The binder covers a face of PqqD, the pyrroloquinoline quinone biosynthesis peptide chaperone from Paracoccus, where helices meet a short run of strands. The helices offer a hydrophobic patch bordered by acidic residues, while several arginines lie toward the strand side.

The target sequence is: MTDAQTLKLDPHAVPWLPRGVRLAEDKVRGMRVLLGPERAMQLDEVGDAILTSLDGRRSVAQIAGDLGARFGAPPAEVLPDVSEFLSGLIERRLVFTTPDKPWT

The starting antibody Fv is: VH: EVQLVQSGAEVKKPGESLKISCKGSGYEYEEIFLAWVRQMPGKGLEWMGMIDVTYSNTRYSPSFQGQVTISADKSITTAYLQWSSLKASDTAMYYCARVTPFGSYAFDYWGQGTLVTVSS VL: DIVMTQTPLSSPVTLGQPASISCRSSQSIQRFDGLSYLSWLQQRPGQPPRLLIYKVSKRASGVPDRFSGSGAGTDFTLKISRVEAEDVGVYYCMQFRGYTATFGGGTKVEIK

Computed backbone of the complex, before any changes:
């Protein structure tokens, strides 16, 4: 992600779901969703895997390494995908980080 | 059923301001990611940017950053595209489109288009 | 930015014959699970675009089975097995990553 509007997510930042935001099952449509204060957001397999990895302890880089092992992909290919996905949610205040300014 | 209804055609002079709208309806979830797409006469599609109507987060194509303003009114599920000072080169068809709610990241519903003509 | 390049620019086709449209991205758009969020749109003369294919190969609702998509990584193809008169129009590929979209330049399908 390299356009002028996008800041790189710090791979050492630790992402977490704030109070009021949780993963859930949409039983009507048989899919996973992220429930926020104002709406549900549909998740694909990648989104679900990333958000399920948020534990408040692992960094973005550590999560990418763990997902790489799970999916059989090099961490260098996984990290941009994880960063891309989380950046969109951080902008919406559906994911927070420690430290709370993860941009470089 | 999802519908995107755009405001009507506009005829303007250079230097005038303009704000056009795209109202969404029929959502099962409030999944309101709306994109604006320009099509100049006889040309292809150009993504201008998009907005998450709920959170008012915007993303602009680099070509359109600083050239237009994309905004939303969540209370009426409407996105807007706005120029502070139109140029003749802004003459085009403008479409809005929705990002799909099932994780496809495709534009599954399109508005009917708003023709903007800017001439002396 | 990811650039999407379509070939050919124009595809004149005899009715009933196949058409094939290529779309190439400047870098891989494949996510780490093997999925690519590549779509194909059809724009008939005088109409808004409509979604034909999403996730490389899945047909949108109401799209006839003569349309098929394939590809991975950077190289993607839309095929029309037997072109009909109603298939005249311009076809666009589109990728969506990083909350940004990029369209290909379009391919005009016309009857010769």
């Amino acid at each position: 992600m390299t356009d002028a509007q996008t800041l790189k997510l710090d791979p050492h930042a630790v992402p977490w779901l704030p109070r009021g935001v949780r993963l859930a099952e949409d039983k009507v449509r048989g899919m996973r969703v992220l429930l926020g204060p104002e709406r549900a957001m549909q998740l694909d397999e990648v989104g679900d895997a990333i958000l399920t990895s948020l534990d408040g302890r692992r960094s973005v880089a550590q999560i990418a390494g763990d997902l790489g092992a799970r999916f059989g992909a090099p961490p260098a290919e996984v990290l941009p995908d994880v960063s891309e996905f989380l950046s969109g949610l951080i902008e919406r205040r559906l994911v927070f980080t420690t430290p709370d300014k993860p941009w470089t | 059923e999802v519908q995107l209804v755009q405001s009507g055609a506009e005829v303007k002079k250079p230097g005038e301001s303009l704000k056009i709208s795209c109202k969404g309806s029929g959502y099962e979830y409030e999944e309101i990611f709306l994109a604006w797409v320009r099509q100049m006469p006889g040309k292809g599609l150009e993504w201008m940017g998009m907005i998450d109507v709920t959170y008012s987060n915007t993303r602009y194509s680099p070509s359109f950053q600083g050239q237009v303003t994309i905004s939303a009114d969540k209370s009426i599920t409407t996105a807007y595209l706005q120029w502070s000072s139109l140029k003749a080169s802004d003459t085009a068809m403008y479409y809005c489109a929705r990002v799909t709610p099932f994780g496809s990241y495709a534009f599954d519903y399109w508005g009917q288009g708003t023709l903007v003509t800017v001439s002396s | 930015d990811i650039v999407m390049t379509q070939t050919p620019l124009s595809s004149p086709v005899t009715l009933g014959q196949p058409a094939s449209i290529s779309c190439r991205s400047s870098q891989s758009i494949q996510r780490f699970d093997g999925l690519s969020y590549l779509s194909w749109l059809q724009q008939r003369p005088g109409q808004p675009p409509r979604l034909l294919i999403y996730k490389v190969s899945k047909r949108a609702s109401g799209v006839p089975d003569r349309f098929s998509g394939s590809g991975a990584g950077t190289d993607f193809t839309l095929k029309i097995s037997r072109v009909e008169a109603e298939d005249v129009g311009v076809y666009y590929c589109m990728q969506f990553r990083g909350y940004t979209a990029t369209f290909g330049g379009g391919t005009k399908v016309e009857i010769k």

All structures and outcomes here are computed, not measured, with each swap's effect inferred from how a predicted interface is rated. Numbering runs sequentially along each chain. Binder residues always carry VH or VL, and unprefixed residues are the target's. Each mutant is built on and compared with the best design so far, which I call the reference.

Carrying VH Tyr29 to Glu and VH Phe102 to Asn, the Fv is predicted to bind far more weakly than the starting design. VH Tyr29, in CDR-H1, hydrogen bonds to Asp26 and rests against Arg29 and Ala40, while VH Phe102, in CDR-H3, lies against Met31 and Gln42. The mutant cannot be placed reliably, so lost aromatic packing is only a plausible explanation.

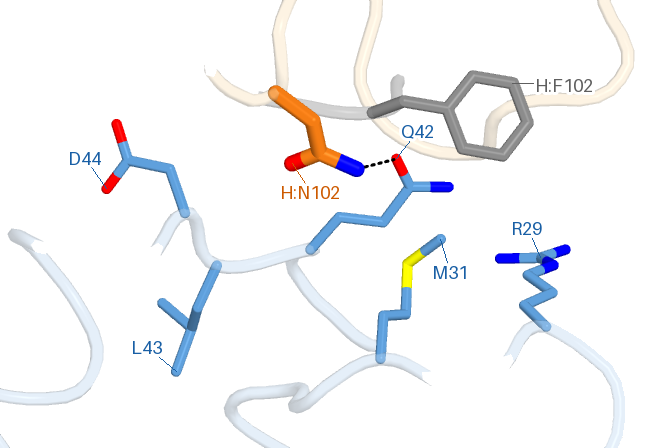
VH Phe102 to Asn is shown with the old side chain gray, the new one orange, and target Arg29, Met31, Gln42, Leu43 and Asp44 blue. Dashes in these pictures mark polar contacts in a single prediction; the description keeps to bonds found in a majority of the models.

The mutant with VH Pro101 to Leu and VL Gly98 to Asn looks like a worse binder than the reference in the prediction. VH Pro101 only grazes Gln42, whereas VL Gly98, in CDR-L3, hydrogen bonds to Glu84 through its backbone. Neither replacement holds a steady contact, and the Fv shifts, losing hydrogen bonds to Arg39 and Glu91. Either swap could be responsible.

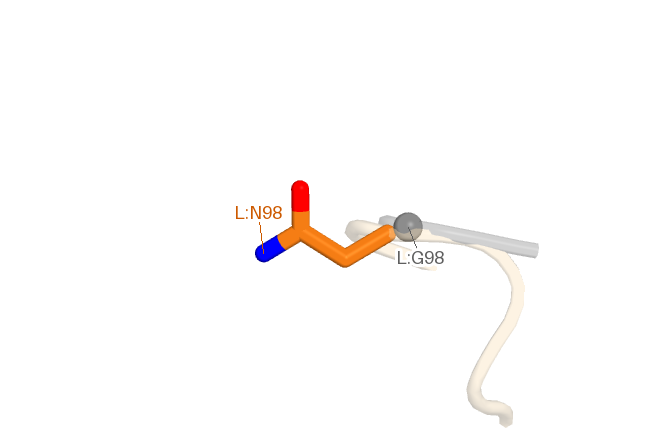
VL Gly98 to Asn is shown with the old binder overlaid on the new pose.

Introducing VH Tyr29 to Asn and VH Phe102 to Asp is expected to lower binding. The rings that cover Arg29, Ala40 and Met31 again give way to smaller polar groups, and again no trustworthy pose emerges. This suggests that at least one of the rings matters, and the starting design remains the reference.

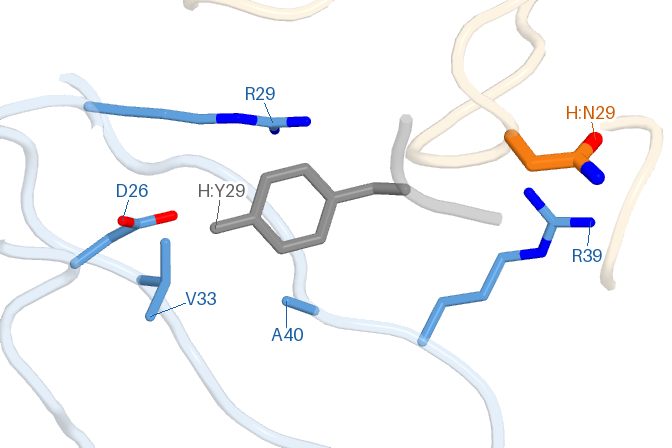
VH Tyr29 to Asn appears with target Asp26, Arg29, Val33, Arg39 and Ala40.

With VH Tyr55 to Asp and VH Gly103 to Ile, the Fv is a stronger predicted binder than the reference. In CDR-H2, VH Tyr55 leans on Arg39, Arg92 and Leu94, and the aspartate instead forms a salt bridge with Arg39. VH Ile103 packs against Gln42, which the glycine hardly reaches. Charge pairing, added packing or both may outweigh the contacts lost at VH Glu30, VH Thr54 and VH Asn57. Both swaps are kept.

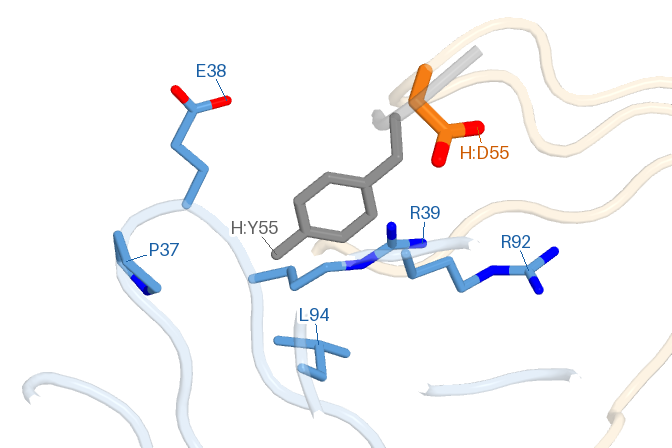
VH Tyr55 to Asp appears with target Glu38, Arg39, Arg92 and Leu94.

The mutant combining VL Asp33 to Asn and VL Gly98 to Asn is modelled as a far better binder than the reference. In CDR-L1, VL Asp33 touches Val46 and Phe71, and the asparagine retains Phe71. The aspartate sits near Glu45 in the starting design, so removing its charge may ease repulsion. VL Asn98 preserves the backbone hydrogen bond to Glu84, and elsewhere VH Glu31 gains a salt bridge with Arg39. The credit cannot be divided, and both swaps carry forward.

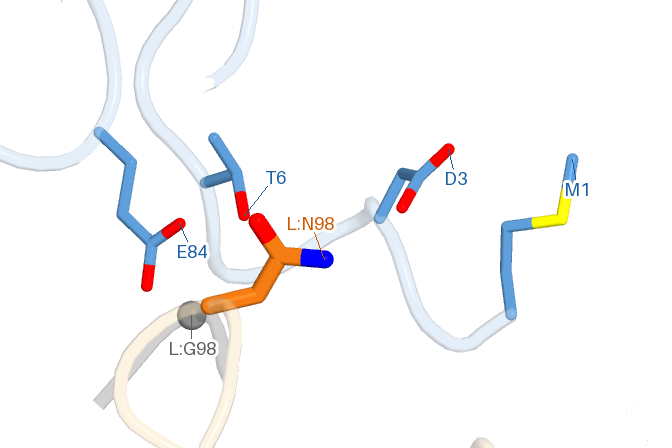
VL Gly98 to Asn appears with target Met1, Asp3, Thr6 and Glu84.

Reverting VH Ile103 to Gly and VL Asn98 to Gly is predicted to reduce binding. Packing against Gln42 dwindles to a light touch, and VL Arg31 loses its salt bridge with Glu84. The backbone bond from VL position 98 survives, as it needs no side chain. At least one of the removed side chains evidently helps, and both stay in the reference.

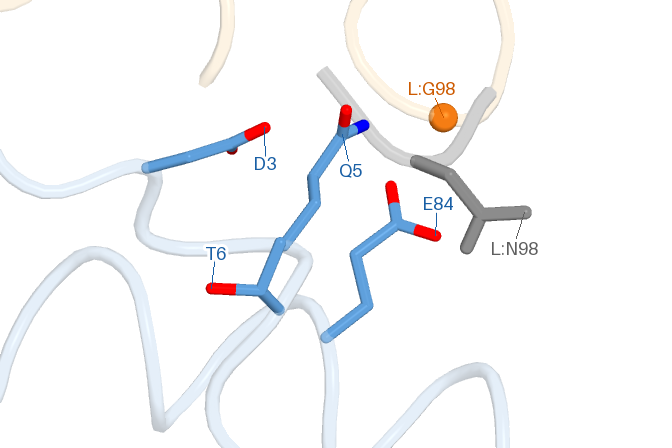
VL Asn98 to Gly appears with target Asp3, Gln5, Thr6 and Glu84.

Carrying VH Ile103 to Gly and VL Leu35 to Asn, the Fv is expected to be a weaker binder than the reference. The glycine trades side-chain packing on Gln42 for a hydrogen bond between backbones. In CDR-L1, VL Leu35 covers Glu45 and Val46, but asparagine only brushes Glu45. A repeated setback with this glycine hints that the isoleucine is useful, although neither mutant tests it alone.

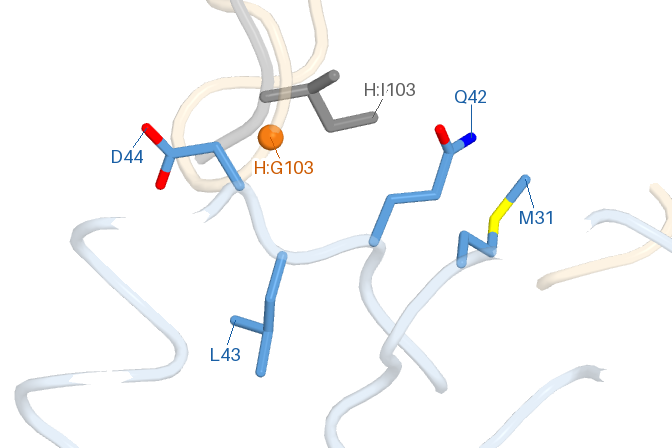
VH Ile103 to Gly appears with target Met31, Gln42, Leu43 and Asp44.

The mutant with VL Leu35 to His and VL Tyr99 to Ser looks like a far worse binder in the model. Histidine keeps Glu45 but gives up Val46. VL Tyr99, in CDR-L3, lies against Glu84 and Gly88 and hydrogen bonds to their backbones, whereas serine bonds only to Glu84. VL Arg97 also loses its salt bridge with Glu84. Polar contacts seem a poor substitute for covering these helices.

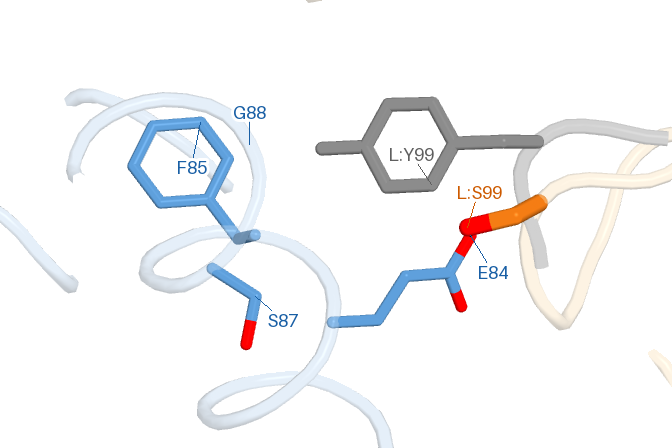
VL Tyr99 to Ser appears with target Glu84, Phe85, Ser87 and Gly88.

Introducing VL Arg31 to Ser and VL Tyr99 to Trp is predicted to cut binding sharply. VL Arg31, in CDR-L1, stretches along Val46 and Asp81 and pairs with Glu84, and serine has neither the length nor the charge for that. Tryptophan still meets Gly88 but loses the tyrosine's hydrogen bonds, so both swaps may loosen the hold around Glu84.

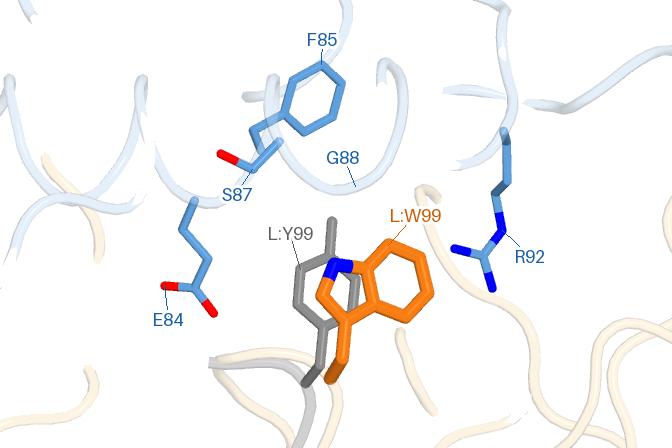
VL Tyr99 to Trp appears with target Glu84, Phe85, Ser87, Gly88 and Arg92.

With VH Tyr29 to Arg and VL Phe32 to Tyr, the Fv is computed to bind much more weakly than the reference. VH Tyr29 here hydrogen bonds to Asp26 and Arg29, while arginine merely skims Ala40 and Gln42. VL Phe32 sits in a pocket made of Val46, Ala49, Ile50, Leu67, Phe71 and Val78. Tyrosine stays there and bonds to the Val46 backbone, but loses Ala49. Burying its hydroxyl may be costly, though the lost VH contacts could also explain the drop.

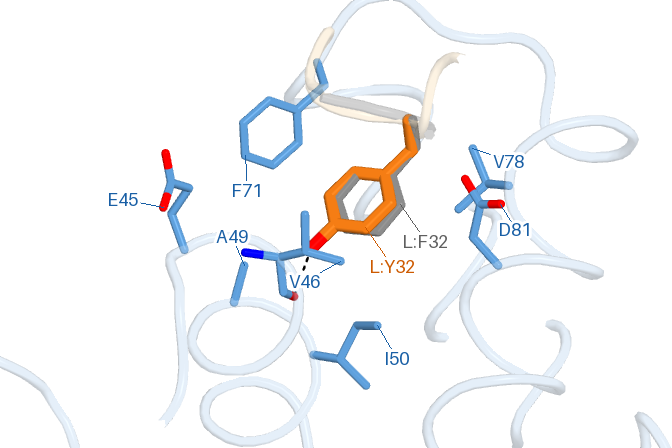
VL Phe32 to Tyr appears with target Val46, Ala49, Ile50, Phe71, Val78 and Asp81.

The mutant pairing VH Glu30 to Arg with VL Arg97 to Lys comes out as a far worse predicted binder. VH Glu30 scarcely meets the target, and its replacement puts a positive charge against Arg39, which loses its salt bridge with VH Glu31. In CDR-L3, VL Arg97 bridges to Asp81 and Glu84, yet lysine hardly reaches them. Keeping the charge may not be enough without arginine's longer, forked side chain.

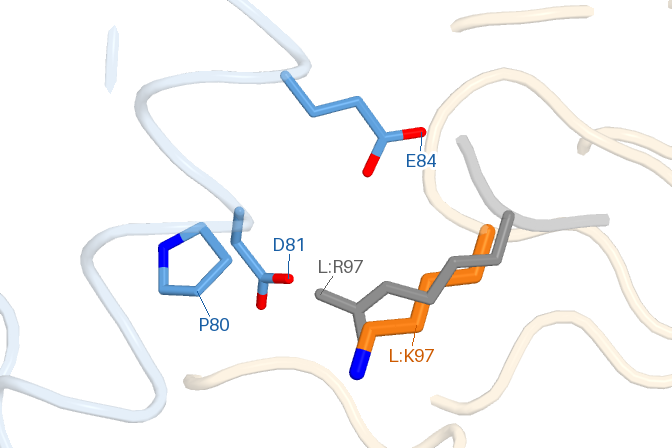
VL Arg97 to Lys appears with target Pro80, Asp81 and Glu84.

Introducing VH Thr100 to Leu and VH Pro101 to Ile is expected to raise binding. The contacts do not explain why: VH position 100 has no stable partner before or after, VH position 101 still only grazes Gln42, and VH Tyr29 loses its hydrogen bond to Asp26. An effect on the shape of CDR-H3 is possible. This mutant becomes the reference.

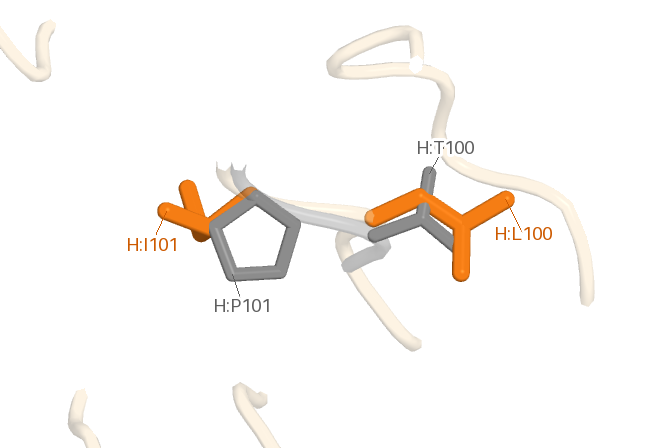
VH Thr100 to Leu and VH Pro101 to Ile are shown in close-up.

Carrying VH Arg59 to Leu and VL Phe32 to Arg, the Fv is predicted to be a far weaker binder than the reference. Leucine cannot reproduce the CDR-H2 salt bridge from VH Arg59 to Glu91, and arginine is presumably a poor match for the nonpolar pocket around VL Phe32. The modelled complex is too uncertain to show where either new side chain goes.

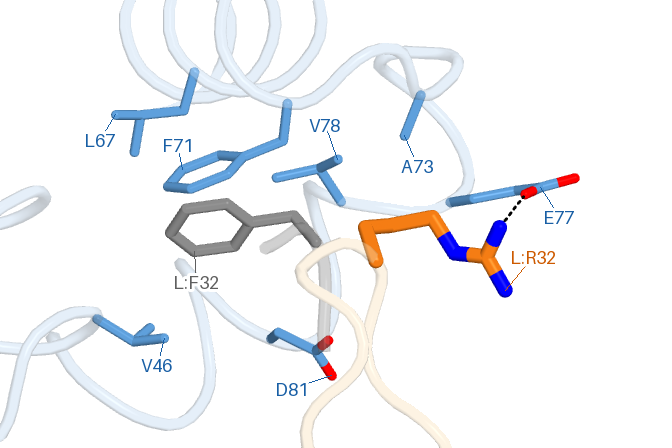
VL Phe32 to Arg appears with target Val46, Leu67, Phe71, Val78 and Asp81.

The mutant with VL Arg31 to Tyr and VL Arg97 to Leu looks like a much worse binder in the prediction. The arginines' salt bridges to the Asp81 and Glu84 patch disappear, and the Fv adopts a different pose. Tyrosine now hydrogen bonds to Asp44 and touches Phe85, while leucine finds no lasting partner. The arginines probably help fix the binder's orientation.

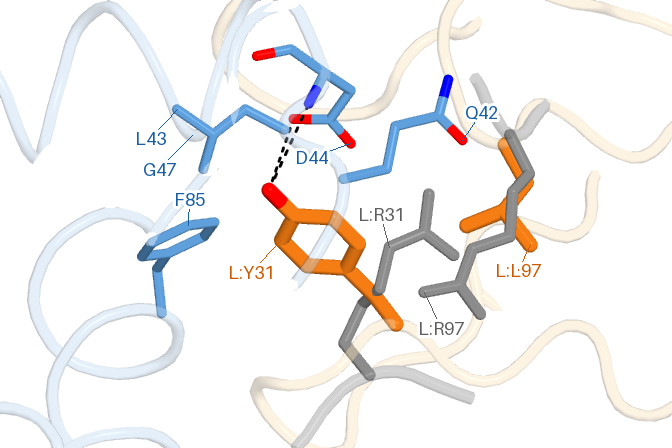
VL Arg31 to Tyr and VL Arg97 to Leu appear with target Gln42, Asp44 and Phe85, with the old binder overlaid on the new pose.

Introducing VH Phe102 to Tyr and VH Ile103 to Asn is predicted to lower binding. In the current reference, VH Phe102 nestles against Met41, Phe85 and Leu89, with its backbone bonded to that of Asp44. Tyrosine keeps all this and adds a hydrogen bond to Arg92. Asparagine retains Gln42 and bonds to the Leu43 backbone, but loses the isoleucine's contact with Met31. VH Phe33 also parts from Met41, so the new hydrogen bonds may not repay the lost packing.

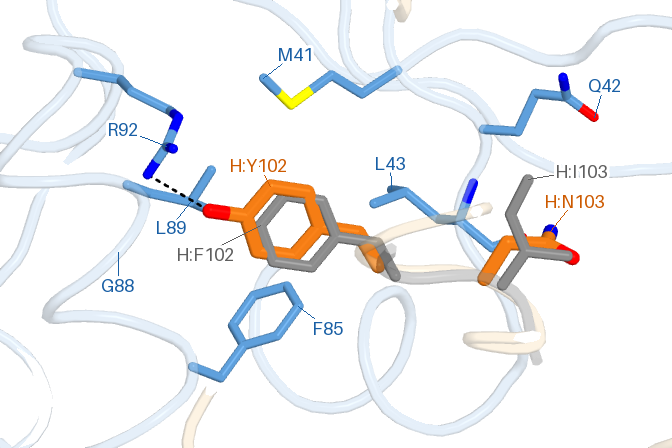
VH Phe102 to Tyr and VH Ile103 to Asn appear with target Met41, Gln42, Leu43, Phe85, Leu89 and Arg92.

The best design overall therefore carries VH Tyr55 to Asp, VH Thr100 to Leu, VH Pro101 to Ile, VH Gly103 to Ile, VL Asp33 to Asn and VL Gly98 to Asn. It is predicted to bind far better than the starting Fv, with a confidently modelled interface.

Its sequence is: VH: EVQLVQSGAEVKKPGESLKISCKGSGYEYEEIFLAWVRQMPGKGLEWMGMIDVTDSNTRYSPSFQGQVTISADKSITTAYLQWSSLKASDTAMYYCARVLIFISYAFDYWGQGTLVTVSS VL: DIVMTQTPLSSPVTLGQPASISCRSSQSIQRFNGLSYLSWLQQRPGQPPRLLIYKVSKRASGVPDRFSGSGAGTDFTLKISRVEAEDVGVYYCMQFRNYTATFGGGTKVEIK

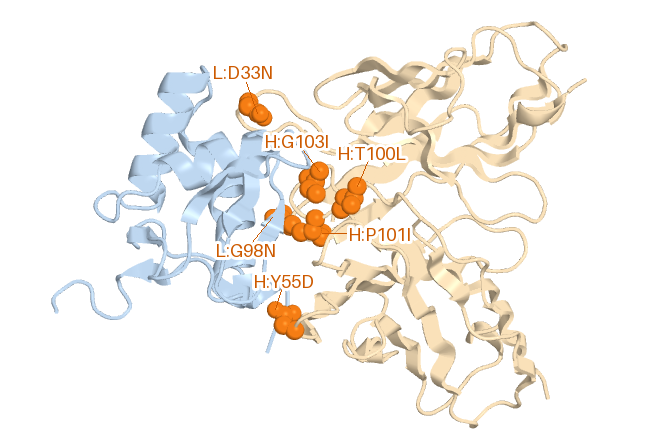
The whole final complex is shown with the target pale blue, the binder pale orange, and side chains that differ from the start as orange spheres.

For this target, the predictions favor nonpolar anchors surrounded by matched charges. VL Phe32 fills the pocket around Val46, Ile50 and Phe71, and VH Phe102 covers Met41, Phe85 and Leu89. Aliphatic side chains at VL Leu35 and VH Ile103 extend that packing, with VH Tyr29 and VL Tyr99 adding aromatic cover. The acidic side takes positive partners: VL Arg31 and VL Arg97 at Asp81 and Glu84, and VL Lys55 at Asp44 and Glu45, with neutral VL Asn33 nearby. The basic patch of Arg39 and Arg92 takes VH Glu31, VH Asp52 and VH Asp55, while VH Arg59 pairs with Glu91.

Because the swaps come in pairs, each single-position preference remains an inference. With that caveat, the predictions argue against making the anchors or their aliphatic neighbors more polar, replacing VH Tyr29, VL Tyr99 or the interface arginines, and placing positive charge beside Arg39. They also favor keeping existing packing over trading it for an extra hydrogen bond.